Side-chain preferences of an antibody Fv against replication activator protein Pra

The site on replication activator protein Pra posed a problem of mixed chemistry. Its strands displayed methionine, isoleucine and valine beside threonine and charged residues, so a binder had to cover a nonpolar surface while accommodating the polar groups around it.

Target sequence: MAMTRIPVRILDTTIGIVGTLPEQRYVDMEKTQESKDRDTGERLFHVTVMLMEDGRAEMMRITVPESGLPNGLQIGSVVRPVDLFATPWARINNGNLSDGVAYRAKSLDLATPPAPAAQPAASTESKKAA

Starting Fv: VH: EVQLVQSGAEVKKPGESLKISCKGSGYSSTGLIIGWVRQMPGKGLEWMGIIKVDYSLSRYSPSFQGQVTISADKSITTAYLQWSSLKASDTAMYYCARYFFFEGFQYWGQGTLVTVSS VL: DIVMTQTPLSSPVTLGQPASISCRSSQSLPQLYGKVPLSWLQQRPGQPPRLLIYDASNRFSGVPDRFSGSGAGTDFTLKISRVEAEDVGVYYCMQLQLMPFTFGGGTKVEIK

Co-folded model of the target and the binder:
Amino acid sequence: MAMTRIPVRILDTTIGIVGTLPEQRYVDMEKTQESKDRDTGERLFHVTVMLMEDGRAEMMRITVPESGLPNGLQIGSVVRPVDLFATPWARINNGNLSDGVAYRAKSLDLATPPAPAAQPAASTESKKAA
Amino acid sequence: EVQLVQSGAEVKKPGESLKISCKGSGYSSTGLIIGWVRQMPGKGLEWMGIIKVDYSLSRYSPSFQGQVTISADKSITTAYLQWSSLKASDTAMYYCARYFFFEGFQYWGQGTLVTVSS
Amino acid sequence: DIVMTQTPLSSPVTLGQPASISCRSSQSLPQLYGKVPLSWLQQRPGQPPRLLIYDASNRFSGVPDRFSGSGAGTDFTLKISRVEAEDVGVYYCMQLQLMPFTFGGGTKVEIK
Repeated sequence: MAMTRIPVRILDTTIGIVGTLPEQRYVDMEKTQESKDRDTGERLFHVTVMLMEDGRAEMMRITVPESGLPNGLQIGSVVRPVDLFATPWARINNGNLSDGVAYRAKSLDLATPPAPAAQPAASTESKKAA
Repeated sequence: EVQLVQSGAEVKKPGESLKISCKGSGYSSTGLIIGWVRQMPGKGLEWMGIIKVDYSLSRYSPSFQGQVTISADKSITTAYLQWSSLKASDTAMYYCARYFFFEGFQYWGQGTLVTVSS
Repeated sequence: DIVMTQTPLSSPVTLGQPASISCRSSQSLPQLYGKVPLSWLQQRPGQPPRLLIYDASNRFSGVPDRFSGSGAGTDFTLKISRVEAEDVGVYYCMQLQLMPFTFGGGTKVEIK
């Protein structure tokens, strides 16, 4: 089935913590044919991040063109995906259904830390001064 | 290579505040991610939350959201777990552990026993 | 939340015999670039937990090769090929795909 490319809204507080260095994407297992952006011809890379938003977090593998990789990206870098899209996919191989979501971003921008969100205090649990 | 050294055991009364620490010895705060885990007497493990030390960026298990504060001081590579008002049900062993992607919690601190009784 | 269910709760074994511990997740744990976000921990009596197996099947540094992990999707297994006295303790699986991260209820291995 052909799947629609769905833009993912990124909140101002959304950040990702990088879990892998960028790994070049290939079409084949022997890594002889580079995977490239259809429109620009750029090499494509995978980066796995823990994407965090509103107290939720999920490990996510994001495909990024070479121009979208910031200099100095390291494991533990804090990034924000720019123009993040989700492409749900499904295929039938020998009568077996498999499915998933492919994530693609234009870039992973290095982010400054957001201002800390106030920890919800149990303000009625004690009469201590705040 | 990261060692996690926790503060010593605590004996407290209900209503008192407490802040326990977890120091990442011999490592910079860059890339240090610490999780906190509770083990009530005779019970299993419960993930409480996680903090990226250099950014003081924390996330909590819903069961602990609003019950504790997780914080950090990157200048001394230390994470903290804090209660504003302890309850007897907070009596437990508290572990910190270093999170690393795909490996999970690689290295664990020695634990801090917190006892809350009148 | 992803619920992790371990069986058995207790596994008394004769020294030198195998042990097998099962862990089931309430939803499938995906492979992320060939990696599965599932870990096995050991907690010996009176000690902190320690990492044994990560990525469902990879032994962590310093873990003896008598420990092995396997599984995919919702079903995971930790095996000890020949139980030794030092293997007494409680074993936990843990999923790392989705916060909150969650543990199985634990399996106590003891010598009979």

All structures and outcomes were computed predictions, with no laboratory measurement behind them. Binder residues are labelled heavy or light, and unlabelled residues belong to Pra. Numbering runs sequentially along each chain, without an antibody scheme. Each mutant was compared with the current lead, initially the starting Fv.

(1) Light F101Y added a hydroxyl to a CDR-L3 ring that had no consistent contact with Pra. The substitution was predicted to weaken the interface greatly. The mutant could not be placed reliably on the target, and the starting contacts offered no explanation for the loss.

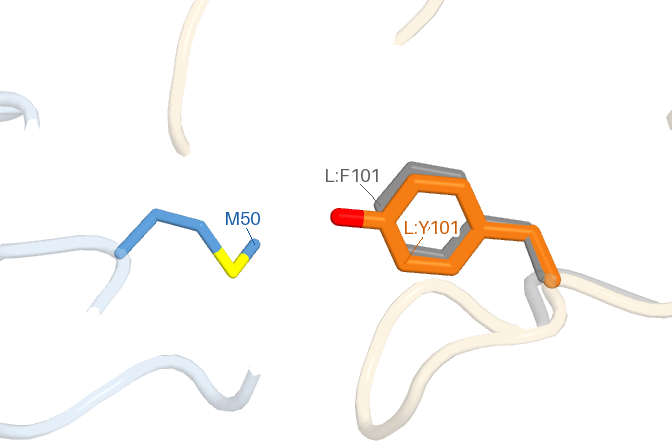
Light F101Y overlaid on the earlier pose near Pra M50, with the old side chain gray, the new one orange and the target blue. Throughout, dashed lines are the polar contacts of just the one model drawn; the text follows the consensus of the predictions, so the two can differ.

(2) Heavy F101A removed a CDR-H3 ring that lay against I17, V18, G19, M50 and M59. Predicted affinity fell sharply relative to the current lead. No dependable binding geometry emerged, probably because a methyl group could not cover the broad nonpolar patch spanned by phenylalanine.

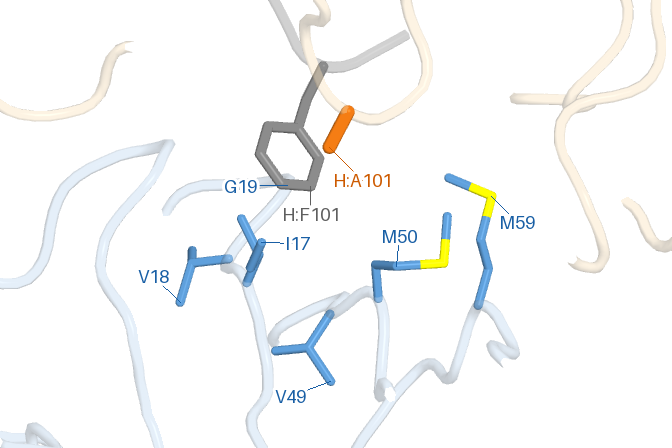
Heavy F101A with Pra I17, V18, G19, M50 and M59.

(3) Heavy F100Y hydroxylated the preceding CDR-H3 residue, which rested on I75. For modelled binding, the substitution was neutral, and it was not retained. Tyrosine still met I75, although the pose shifted, suggesting that this position could accommodate the hydroxyl without profiting from it.

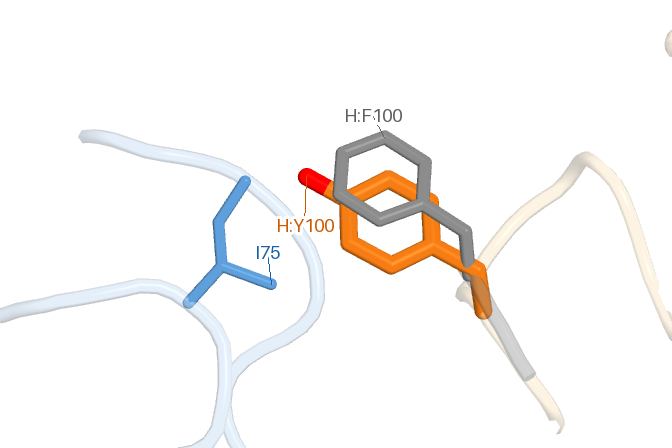
Heavy F100Y beside Pra I75.

(4) Heavy F102Y made the same exchange at the CDR-H3 ring contacting T20, T48 and M59. The prediction was a weaker interface. The mutant's placement was uncertain, but the hydroxyl may have been crowded, or shielded from water without a hydrogen-bond partner.

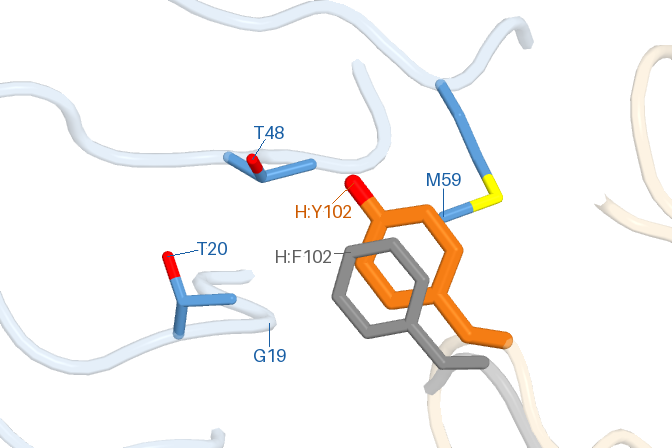
Heavy F102Y overlaid on the earlier pose, with Pra G19, T20, T48 and M59.

(5) Heavy F101L put an aliphatic side chain in place of the ring covering I17, V18, G19, M50 and M59. Computed affinity decreased against the current lead. No reliable complex was obtained. Nonpolar character alone appeared insufficient, perhaps because leucine lacked the reach and flat face of phenylalanine.

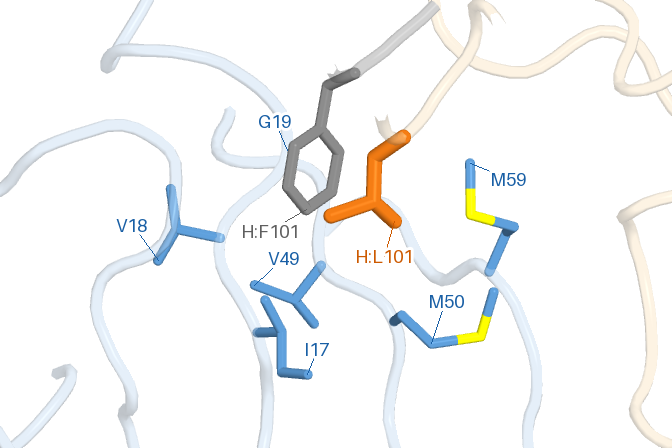
Heavy F101L among Pra I17, V18, G19, M50 and M59.

(6) Light L98A shortened a CDR-L3 side chain that leaned on E58. In terms of predicted binding, the substitution was beneficial, and the mutant became the current lead. Alanine only grazed A57 and E58, while light Q97 gained a hydrogen bond to the M59 backbone and heavy R59 lost contact with G55. Replacing leucine may have let the loop settle more favorably against the target strand.

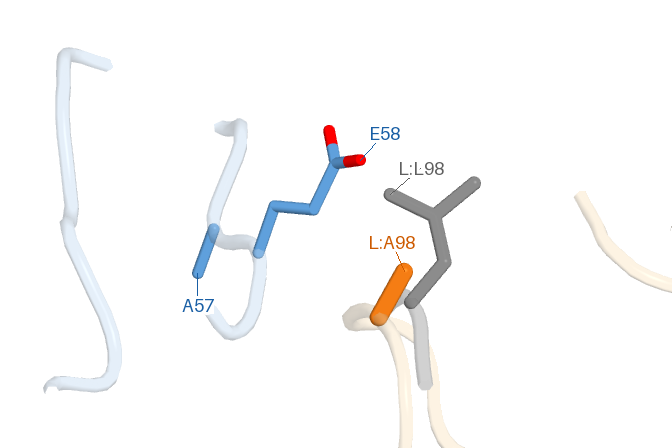
Light L98A beside Pra A57 and E58.

(7) Heavy K52F replaced a CDR-H2 lysine that contacted I17 and V78 and hydrogen-bonded to the G76 backbone. The modelled interface strengthened, and the substitution was carried forward with light L98A. In a shifted pose, phenylalanine lay against I17 and M52, and heavy Y55 took over the bond to G76. Heavy R59 regained G55, whereas heavy F100 left I75. An uncharged ring probably suited these nonpolar neighbors better than lysine, particularly with another residue satisfying the backbone.

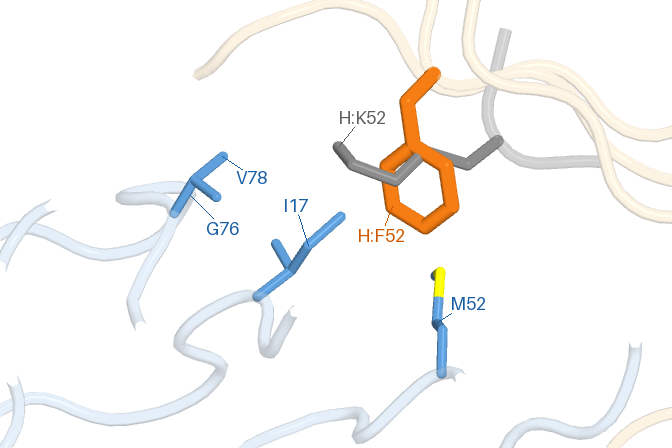
Heavy K52F with Pra I17, M52, G76 and V78.

(8) Light Y33W enlarged a CDR-L1 residue that, in the current lead, touched E23 and H46 and hydrogen-bonded to both the side chain and backbone of E23. Expected affinity dropped steeply. Tryptophan contacted T20, E23, H46 and R61 without those bonds, and the pose moved. Heavy S56 also reached P116, and light Q97 formed a hydrogen bond to E58. Despite these additions, the larger ring may have pushed the Fv into a poorer overall fit.

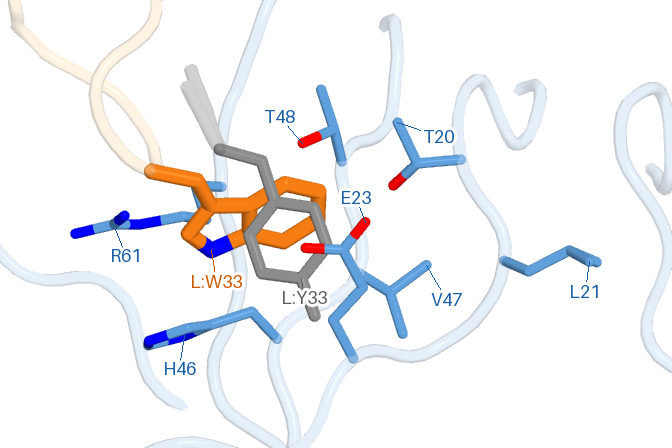
Light Y33W among Pra T20, E23, H46 and R61.

(9) Light A98F placed a ring at the CDR-L3 position where alanine by then rested on E58. As far as predicted binding went, the change was neutral, and alanine was kept. Phenylalanine also lay on E58, while heavy R59 exchanged its G55 contact for a hydrogen bond to the D54 backbone. Because a large ring was tolerated, the earlier disadvantage of leucine was unlikely to reflect bulk alone.

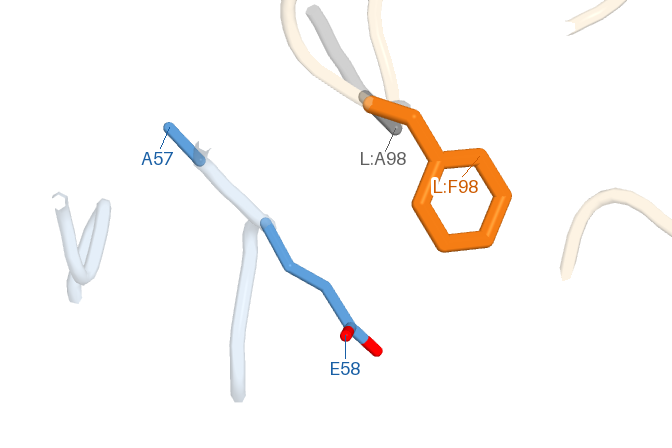
Light A98F beside Pra A57 and E58.

(10) Light Q97Y replaced a CDR-L3 glutamine that hydrogen-bonded to the M59 backbone through both its main chain and its side chain. The interface was predicted to become much weaker. The mutant had no well-defined position on Pra. Tyrosine probably could not reproduce the amide's bonding geometry, and its ring may also have disturbed the backbone pairing.

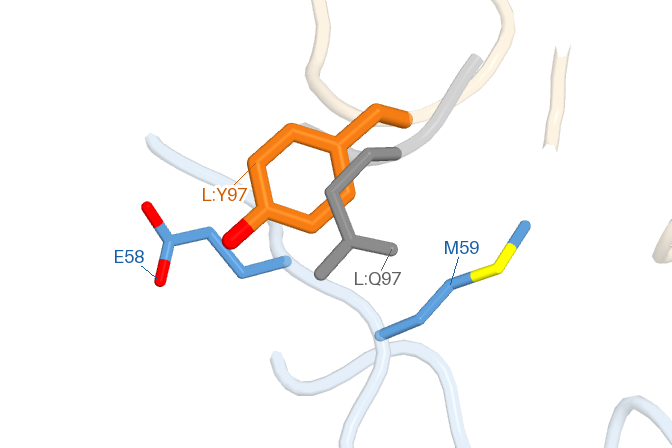
Light Q97Y with Pra E58 and M59.

(11) Light L96M exchanged a CDR-L3 leucine that only brushed M59 for a more flexible side chain. Predicted affinity was maintained, and the current lead stood. Methionine made only glancing contact with M50 and M59, so neither residue seemed close enough to contribute much directly.

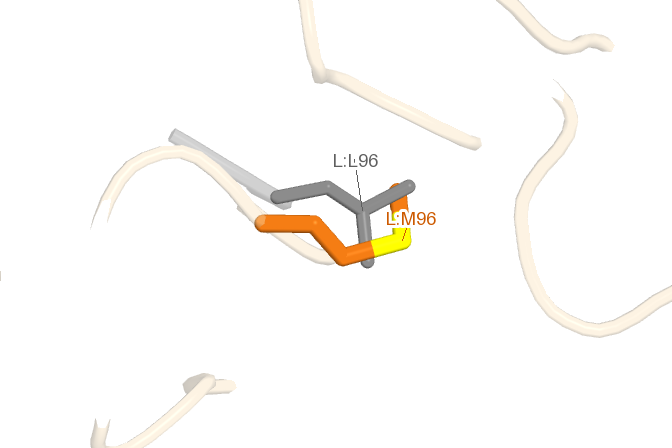
Light L96M, with no Pra residue near enough to be drawn.

(12) Heavy F102S put a small polar residue in place of the CDR-H3 ring on T20, T48 and M59. For computed binding, this was highly detrimental. No trustworthy pose was found, most likely because serine left the ring's packing surface uncovered. Together with the tyrosine mutant, this suggested a preference for a large side chain without a polar tip.

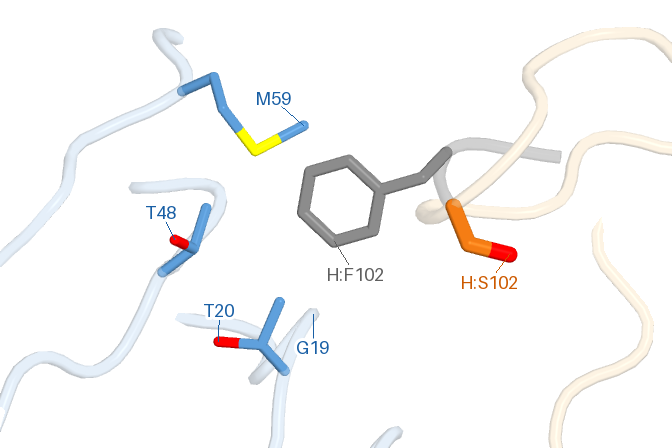
Heavy F102S with Pra G19, T20, T48 and M59.

(13) Heavy F101I introduced a beta-branched residue where phenylalanine then covered I17, G19, M50 and M59. Modelling indicated a far weaker interface. As with alanine and leucine, the complex could not be predicted with confidence. All three results were consistent with a need for a broad aromatic face over this patch, where G19 presented no side chain to obstruct a ring.

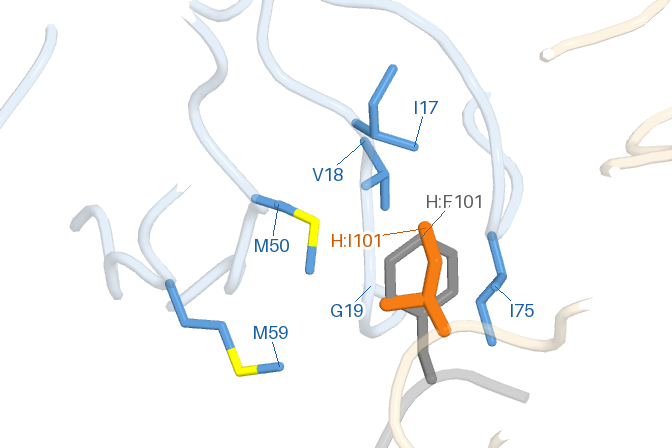
Heavy F101I among Pra I17, V18, G19, M50, M59 and I75.

(14) Light M99Y replaced a CDR-L3 methionine that contacted M50 and A57 and shared a main-chain hydrogen bond with A57. Relative to the current lead, predicted affinity decreased. Tyrosine kept those interactions and added M52, but the pose changed, with heavy F101 gaining V18 and heavy R59 losing G55. The contacts did not clearly explain the loss, although accommodating a rigid ring may have carried a cost.

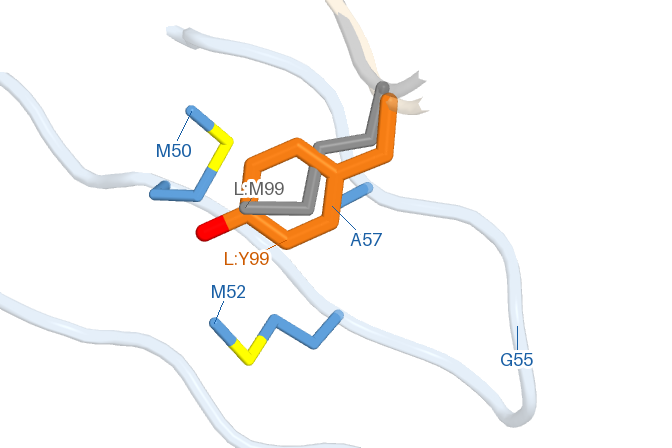
Light M99Y with Pra M50, M52, G55 and A57.

(15) Light Y33G removed the CDR-L1 side chain that lay against E23 and H46 and hydrogen-bonded to E23. The effect on predicted binding was beneficial, and this mutant became the current lead. Glycine merely skimmed R61, and heavy R59 lost its G55 contact, so no new interaction accounted for the gain. Given the tryptophan result, a bulky ring here may have hindered seating of the rest of the Fv. Glycine could also have allowed the loop to relax.

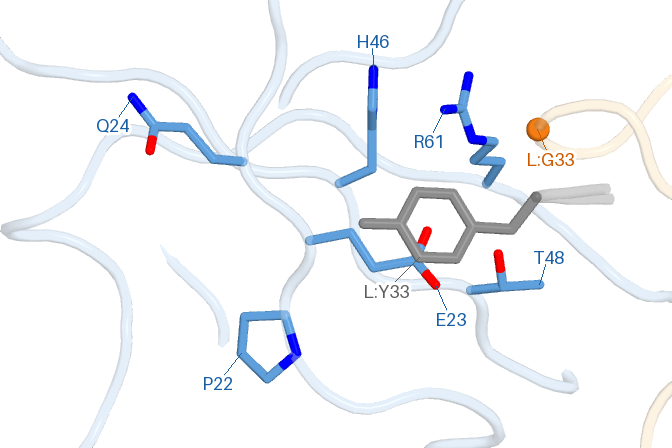
Light Y33G near Pra E23, H46, T48 and R61.

(16) Heavy Y99F removed the hydroxyl from a CDR-H3 tyrosine in marginal contact with M50 and M59. The computed interface weakened. Phenylalanine made no persistent contact with Pra, and the pose shifted. So little direct contact was lost that the hydroxyl may instead have mattered for positioning the binder's own loops.

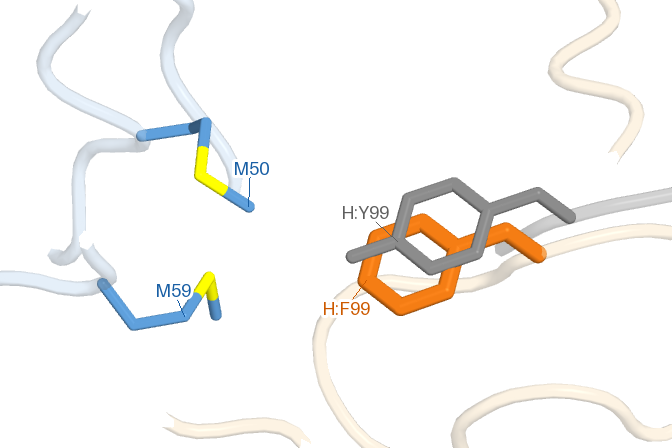
Heavy Y99F near Pra M50 and M59.

(17) Light M99L put a branched aliphatic residue in place of the methionine that touched M50 and A57 and paired with the A57 backbone. Expected affinity was essentially unchanged, and methionine was retained. Leucine preserved all these interactions, while heavy F52 gained M50 and heavy R59 lost M52. A nonpolar side chain of similar size apparently served equally well, whereas tyrosine had not.

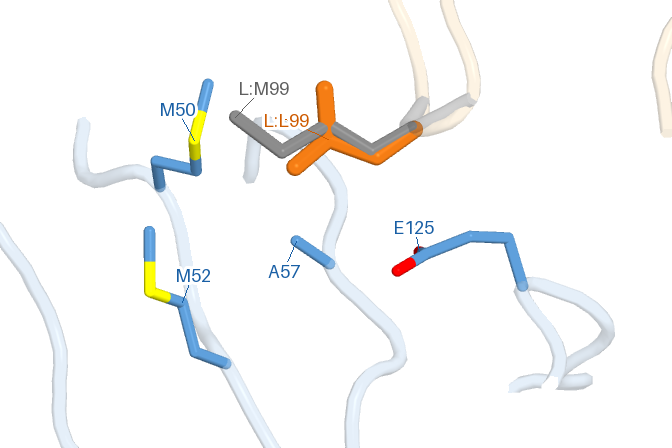
Light M99L with Pra M50, M52 and A57.

The best design overall was mutant 15, which combined heavy K52F with light Y33G/L98A. Its interface was modelled with confidence, and its predicted binding ranked far above that of the starting Fv.

Final Fv: VH: EVQLVQSGAEVKKPGESLKISCKGSGYSSTGLIIGWVRQMPGKGLEWMGIIFVDYSLSRYSPSFQGQVTISADKSITTAYLQWSSLKASDTAMYYCARYFFFEGFQYWGQGTLVTVSS VL: DIVMTQTPLSSPVTLGQPASISCRSSQSLPQLGGKVPLSWLQQRPGQPPRLLIYDASNRFSGVPDRFSGSGAGTDFTLKISRVEAEDVGVYYCMQLQAMPFTFGGGTKVEIK

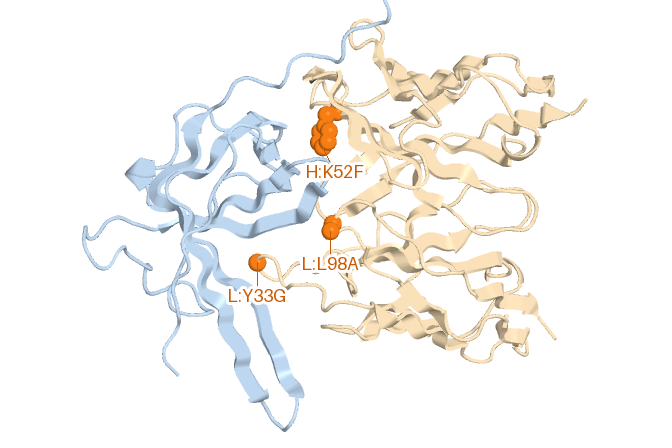
The final complex, with Pra pale blue, the Fv pale orange and the side chains that differ from the start shown as orange spheres.

Taken together, the predictions favored a binder that laid phenylalanine rings across the nonpolar strands of Pra. Heavy F101 covered I17, V18, G19, M59 and I75, heavy F102 covered T20, T48 and M59, and heavy F52 met I17 and M52. Backbone hydrogen bonds complemented this packing, linking light Q97 to M59, light M99 to A57 and heavy Y55 to G76. Glutamine was preferred at light 97, a medium-sized nonpolar residue at light 99, and glycine over either aromatic residue at light 33. Light 98 accepted alanine or phenylalanine, and light 96 and heavy 100 tolerated conservative exchanges.

The predictions disfavored aliphatic replacements at heavy 101, serine or tyrosine at heavy 102, lysine at heavy 52, leucine at light 98, and tyrosine at light 97 or light 99. Hydroxyl groups had to be judged by position: one was better kept on heavy Y99 and better left off light F101, which rested on M50 in the final complex. Overall, well-fitted nonpolar rings and intact pairing with the target backbone were better guides to predicted binding than additional contacts alone.